# Substitutions in a minibinder against Aspergillus IF5A

The starting design was a helical minibinder of 77 residues, modelled against the translation elongation factor IF5A C-terminal domain-containing protein from Aspergillus.

Target: MSDNEQHSHQSEASKLRERGHMVIDGRPCAILKKSTLDYQLYFVARDLFTGKELEATLDQDASVEVPQVTRMEFPLSYIDNGFLHLIEPGGTEKDNVRLPDNEIGRQITEFNEAGTDVTVTVIAAMGEEAAISVKEAC

Starting binder: QTIEEVRREFREAMIDLLAARNSPDFAALYREERRRQKRALQRLFRRYGSRHREIRFLYFLRFLFFRFFRRIAAAQQ

Predicted starting complex, target first:
């Protein structure tokens, strides 16, 4: 059991930095701003998956959950029923990532319909995954 | 075009690419064949859907073969 390394770990709020990550209201977020206000820390962050901005005001020594966030690239095989079918490093099919309903999803669709092979970048945190960018495969 | 016909064409193309591995234009042949095979698989997929395991297997097999050929194309430049 490893290790899937833990989905998250605890840290002290004062140690968090902009461009880092934190959990707010159970959501994995990217920290956009960190400020000091009345001897407390004020964070503005964005949910990695929904894009919603969230805020938290915390004492400097408060314990805060920090999610483990990974980003990996996968070749795209095909698109079926709204899902991307990607190829994992060992050759196993990965079929649990949805085609996003946004500009990235439109780009993926355009490349796929043109017959162009692409590599998709997938972000993963706390059991959720999403496609966040695409590029032509070499 | 049937699944079996596409499978045969893929095999023949792989043999042809291997035979052309020392050609000065191998990288262009590789890219053209890679694109052609993806389009052929897309046509099969639209016709038969994802429930045909042979089509999914052909996508995977294509990936493996072109991963191998990519190394050869890169070594050319």
């Amino acid at each position: 059991m490893s290790d899937n390394e833990q989905h998250s770990h605890q840290s002290e709020a004062s140690k968090l930095r902009e461009r880092g990550h934190m959990v707010i209201d159970g959501r994995p977020c990217a920290i956009l701003k960190k400020s000091t206000l009345d001897y407390q820390l004020y964070f503005v962050a964005r949910d990695l998956f929904t894009g919603k901005e969230l805020e938290a005001t915390l004492d400097q020594d408060a314990s805060v959950e920090v999610p483990q966030v990974t980003r990996m690239e996968f070749p795209l095989s095909y698109i079926d029923n709204g899902f991307l079918h990607l190829i994992e490093p060992g050759g196993t099919e990965k079929d649990n990532v949805r085609l996003p309903d946004n500009e990235i999803g439109r780009q993926i669709t355009e490349f796929n319909e043109a017959g162009t092979d692409v590599t998709v970048t997938v972000i993963a945190a706390m059991g959720e995954e999403a496609a966040i960018s695409v590029k032509e495969a070499c | 075009q049937t699944i079996e016909e596409v499978r045969r064409e893929f095999r023949e193309a792989m043999i042809d690419l291997l035979a052309a591995r020392n050609s000065p234009d191998f990288a262009a042949l590789y890219r053209e064949e890679r694109r052609r095979q993806k389009r052929a698989l897309q046509r099969l997929f639209r016709r038969y859907g994802s429930r045909h395991r042979e089509i999914r297997f052909l996508y995977f097999l294509r990936f493996l073969f072109f991963r191998f050929f990519r190394r050869i194309a890169a070594a050319q430049q």

The binder's helix 2 ran along target residues N112 to D117 and reached Y78 and D80. Helix 3 lay against target P75, S77, Y78, I87 and G91, and both helices formed salt bridges to target D117.

Nothing was measured in the lab: every structure and outcome came from a prediction model. Each mutant was built on, and compared with, the best design so far, called the reference.

## K38S

Binder K38, in helix 2, hydrogen-bonded to target N112, packed on G115 and formed a salt bridge with D117. According to the prediction, the K38S mutant bound worse than the reference. It had no reliable bound structure. Serine probably lacked the reach and charge to bridge those residues.

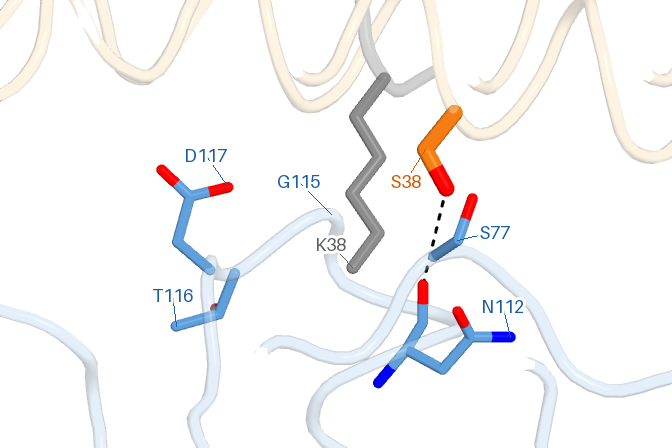
K38S near target N112, G115 and D117, with the old side chain gray, the new one orange and target residues blue. Each close-up shows one of several predicted models, with close polar atoms joined by dashes; only those that persist from model to model count as bonds in the text.

## S50Y and F63I

Binder S50, in a loop, hydrogen-bonded to and rested on target D80, while F63 in helix 3 packed on target P75 and I87. Where both substitutions were made, predicted affinity slipped. The model could not place the mutant with confidence. Tyrosine may have crowded D80, or isoleucine may have covered the hydrophobic patch less well.

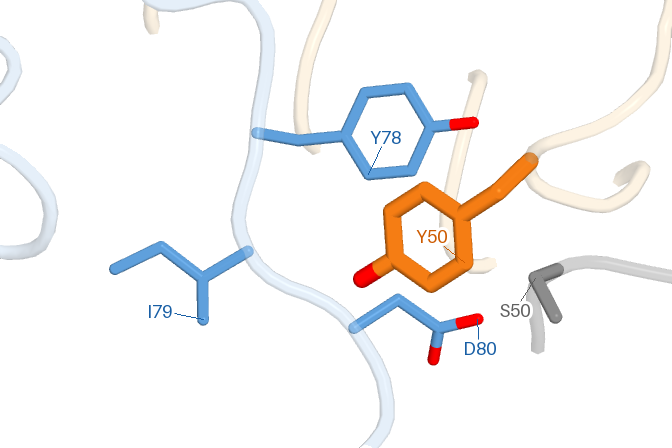
S50Y beside target Y78, I79 and D80.

## R35E and F63I

Binder R35, in helix 2, only grazed target A114, G115 and T116, while F63 lay on P75 and I87. With R35E and F63I in place, the binder was predicted to underperform the reference by a wide margin. No convincing complex emerged. F63I was suspect, having featured in both losing pairs, but it was never tested alone, and glutamate near the acidic target D117 could also have hurt.

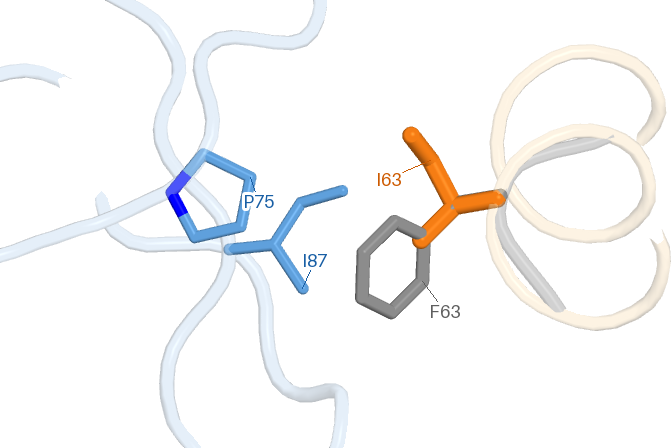
F63I by target P75 and I87, with the mutant laid onto the earlier design's pose.

## Y59H

Binder Y59, in helix 3, packed against target S77 and Y78. The Y59H mutant was predicted to bind worse than the reference. Its placement was uncertain, perhaps because the smaller, more polar ring offered that strand less packing surface.

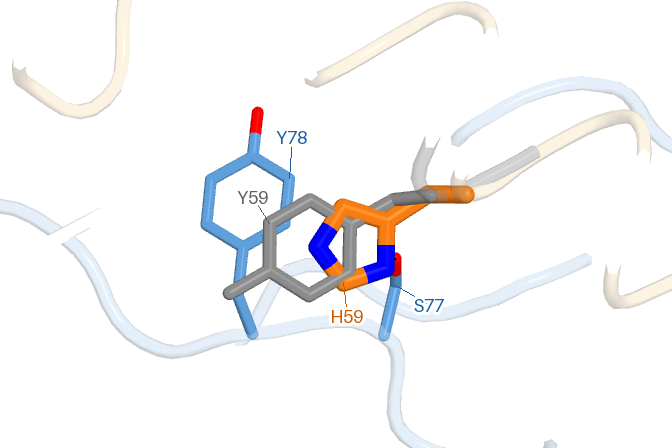
Y59H next to target S77 and Y78.

## Y30F and F60N

Binder Y30, in helix 2, brushed target C138, and F60 in helix 3 packed on target G91. With both substitutions, computed affinity fell. No dependable binding mode was found. Glycine leaves backbone exposed for a flat ring to cover, so F60N seemed the likelier cause, though neither change was isolated.

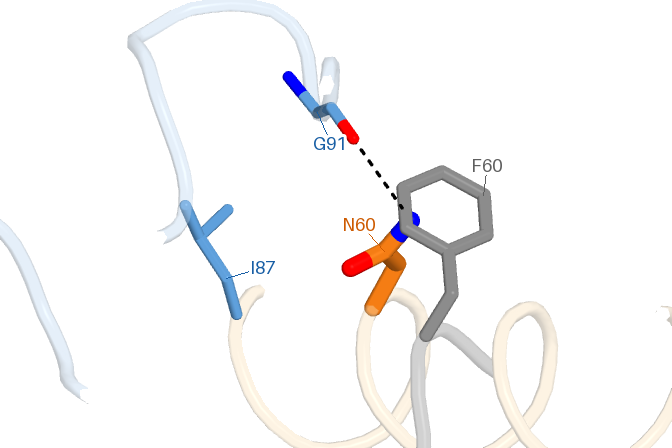
F60N near target I87 and G91.

## R35Q

Binder R35 sat at the edge of target A114 to T116. With R35Q in place, the binder roughly matched the reference in the prediction. Glutamine only skimmed G115, suggesting that this peripheral position did not need a positive charge. The starting design remained the reference.

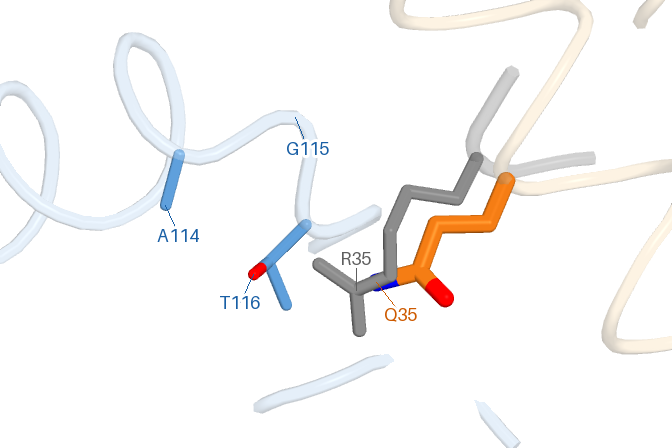
R35Q beside target A114, G115 and T116.

## R35Q and K38R

The same substitution was paired with one at binder K38, which touched target N112, G115 and D117. According to the prediction, this mutant bound better and became the reference. R38 kept lysine's contacts, packed on D117 and added hydrogen bonds to the backbone of target L76 and S77, while Q35 still just grazed G115. Since R35Q alone was neutral, the gain probably came from arginine, whose guanidinium group can donate hydrogen bonds in several directions.

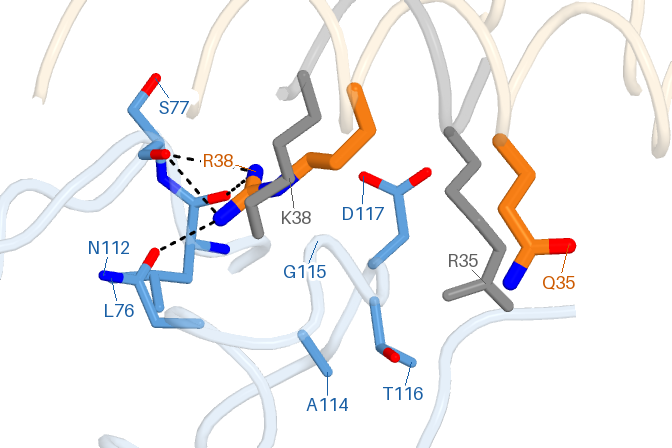
K38R and R35Q among target L76, S77, N112, G115 and D117.

## R39W and F45Y

In helix 2 of the new reference, R39 lightly touched target A114 and G115, and F45 packed on target Y78 and D80. Where R39W and F45Y were made, modelled affinity slipped. Yet W39 hydrogen-bonded to the A114 backbone, and Y45 to D80 and the I79 backbone. Binder Q35 and R56 also gained hydrogen bonds. Y45 no longer showed phenylalanine's packing, and binder R34 stopped packing on D117, so lost packing may have outweighed the new bonds.

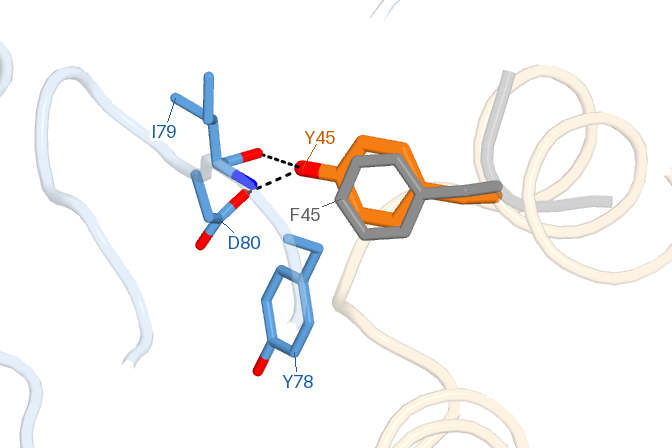
F45Y alongside target Y78, I79 and D80.

## Q42N and R62N

Binder Q42, in helix 2, now made only marginal contact with target N112 and E113, while R62 in helix 3 formed a salt bridge with target D117. With Q42N and R62N in place, predicted binding was about level with the reference, which was retained. N42 hydrogen-bonded to the N112 backbone, and binder Q35 and R39 engaged the nearby loop more closely. N62 had no lasting contact, and R38 also lost its salt bridge to D117. Gains and losses may have cancelled.

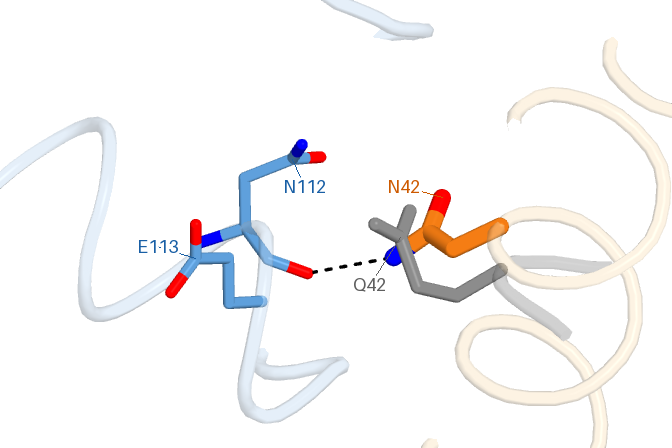
Q42N near target N112 and E113.

## R62S

This substitution replaced only binder R62, the salt-bridge partner of target D117. The mutant was predicted to bind far worse than the reference. The model found no trustworthy pose. Losing the charge was a plausible cause, although R62N had been tolerated alongside Q42N, which may have compensated.

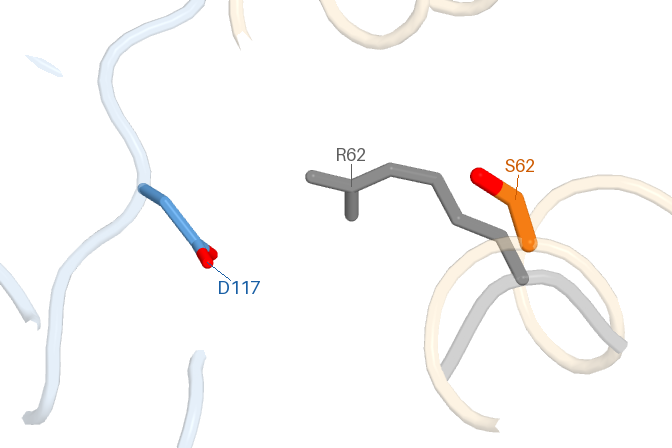
R62S opposite target D117.

## Q42N and A74R

Binder Q42 skimmed target N112 and E113, and A74, late in helix 3, had no consistent target contact. Where Q42N and A74R were made, predicted affinity climbed sharply, and both were carried forward. N42 again hydrogen-bonded to the N112 backbone, while binder Q35 bonded to the A114 backbone and packed on G115. R74 only grazed C138. The shorter amide may have seated helix 2 more snugly, but neither substitution was tested alone.

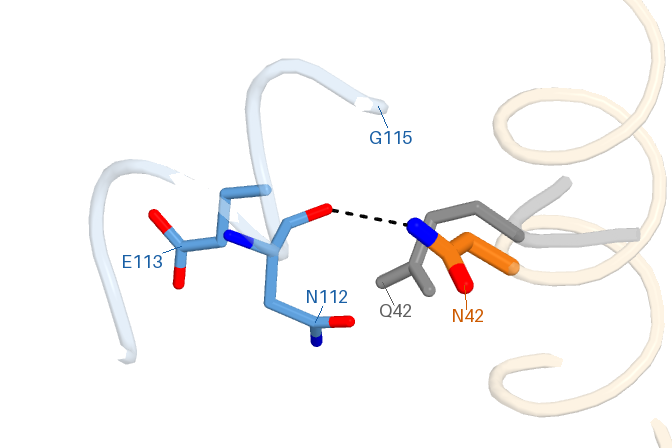
Q42N beside target N112, E113 and G115.

## F66M

Binder F66, in helix 3, had no persistent contact with the target. With F66M in place, the binder approximately matched the reference in the model and was not adopted. Methionine also stayed clear of the target, which probably explained the tolerance. Binder R34 traded its D117 contacts for a hydrogen bond to the target A137 backbone.

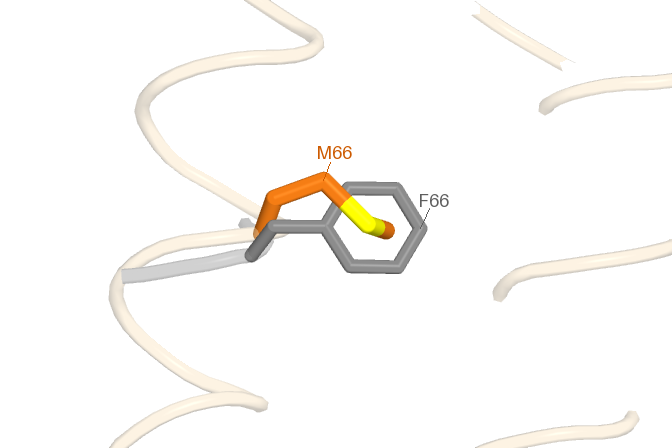
F66M, with no target residue close enough to be drawn.

## R39K

In this reference, binder R39 packed on target A114 and hydrogen-bonded to its backbone. According to the prediction, the R39K mutant bound much like the reference, which stayed. Lysine lost the hydrogen bond but packed on A114 and G115, so a long basic side chain apparently sufficed.

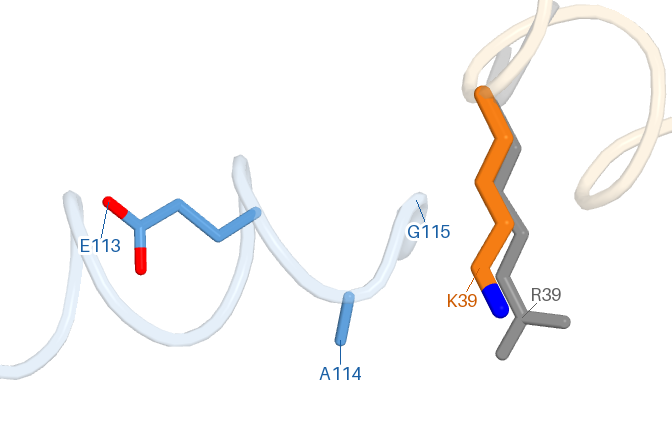
R39K near target E113, A114 and G115.

## Y30D and N42H

Binder Y30 lay at the fringe of target C138, and N42 hydrogen-bonded to the target N112 backbone. With both substitutions, computed affinity dropped steeply. The mutant could not be positioned reliably. Histidine may have fitted poorly where the small amide sat, or aspartate may have weakened helix 2 or been repelled by nearby target acids.

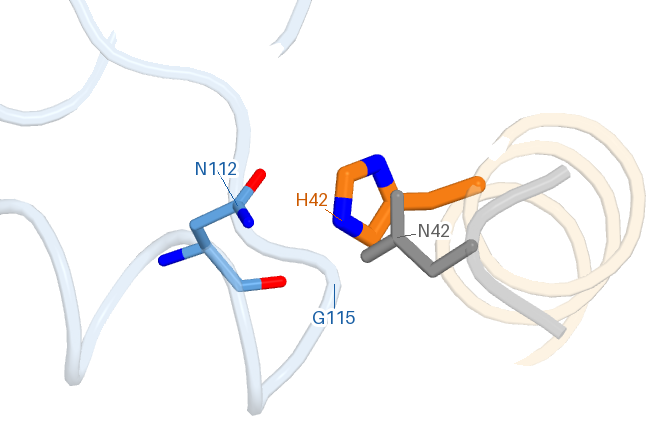
N42H by target N112 and G115, with the mutant laid onto the earlier design's pose.

## R38A

Binder R38 linked the target L76 and S77 backbone to N112, G115 and D117. With R38A in place, the binder was predicted to fall far short of the reference. Alanine kept only the packing on G115. Together with the serine result, this suggested that the position needed a long, positively charged hydrogen-bond donor.

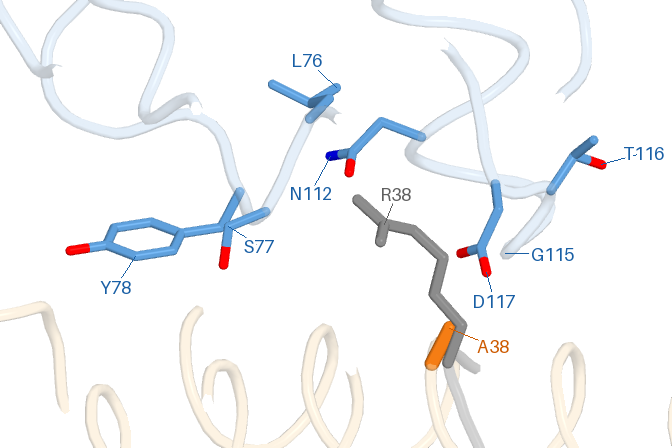
R38A facing target L76, S77, N112, G115 and D117.

## R62K

Binder R62 still formed its salt bridge with target D117. The R62K mutant was predicted to bind better and became the reference. Lysine preserved the bridge, while binder R34 gave up its own bridge to D117 and hydrogen-bonded to the A137 backbone. A similar shift had brought no gain with F66M, so the contacts did not fully explain this improvement.

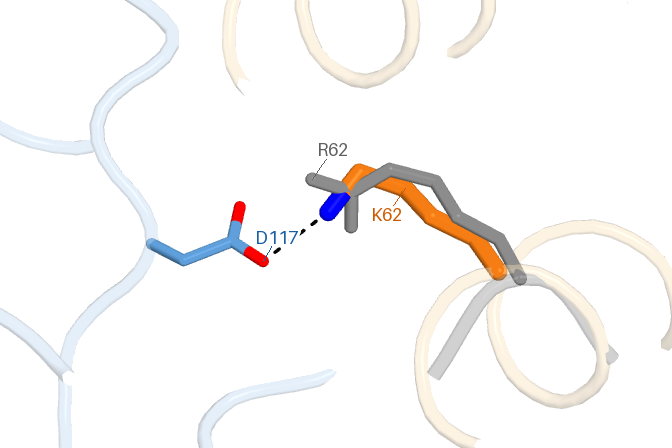
R62K opposite target D117.

## What the predictions favored

The best design carried R35Q, K38R, Q42N, R62K and A74R. It had a confidently modelled interface and was predicted to bind far better than the start.

Final binder: QTIEEVRREFREAMIDLLAARNSPDFAALYREERQRQRRALNRLFRRYGSRHREIRFLYFLKFLFFRFFRRIARAQQ

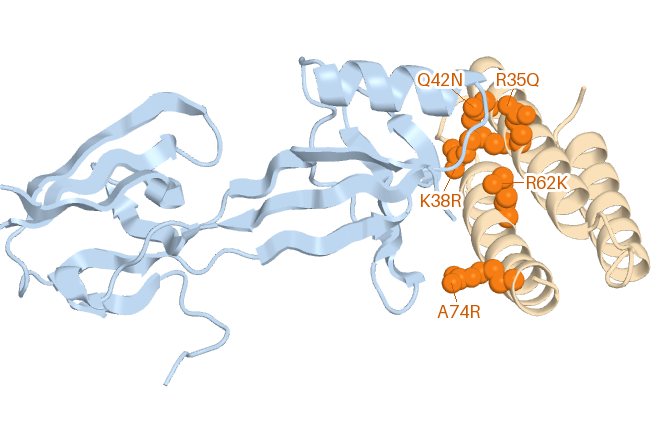
The final complex, with the target pale blue, the binder pale orange and side chains that differ from the start as orange spheres.

The predictions favored positive charge around target D117: arginine at binder position 38, where it also reached N112 and the L76 and S77 backbone, and lysine at 62. Amides at binder 35 and 42 suited the exposed backbone of target N112 to G115, while 39 accepted arginine or lysine.

The best design also kept its aromatic packing, with binder F45 and Y59 on target Y78, F60 on I87 and G91, and F63 on P75 and I87. The small binder S50 stayed hydrogen-bonded to D80. Of these positions, only 59 was tested alone.

The clearest things to avoid were alanine or serine at binder 38, serine at 62 and histidine at 59. Paired substitutions also cautioned against acids at 30 or 35, histidine at 42, and trading aromatic packing for extra hydrogen bonds.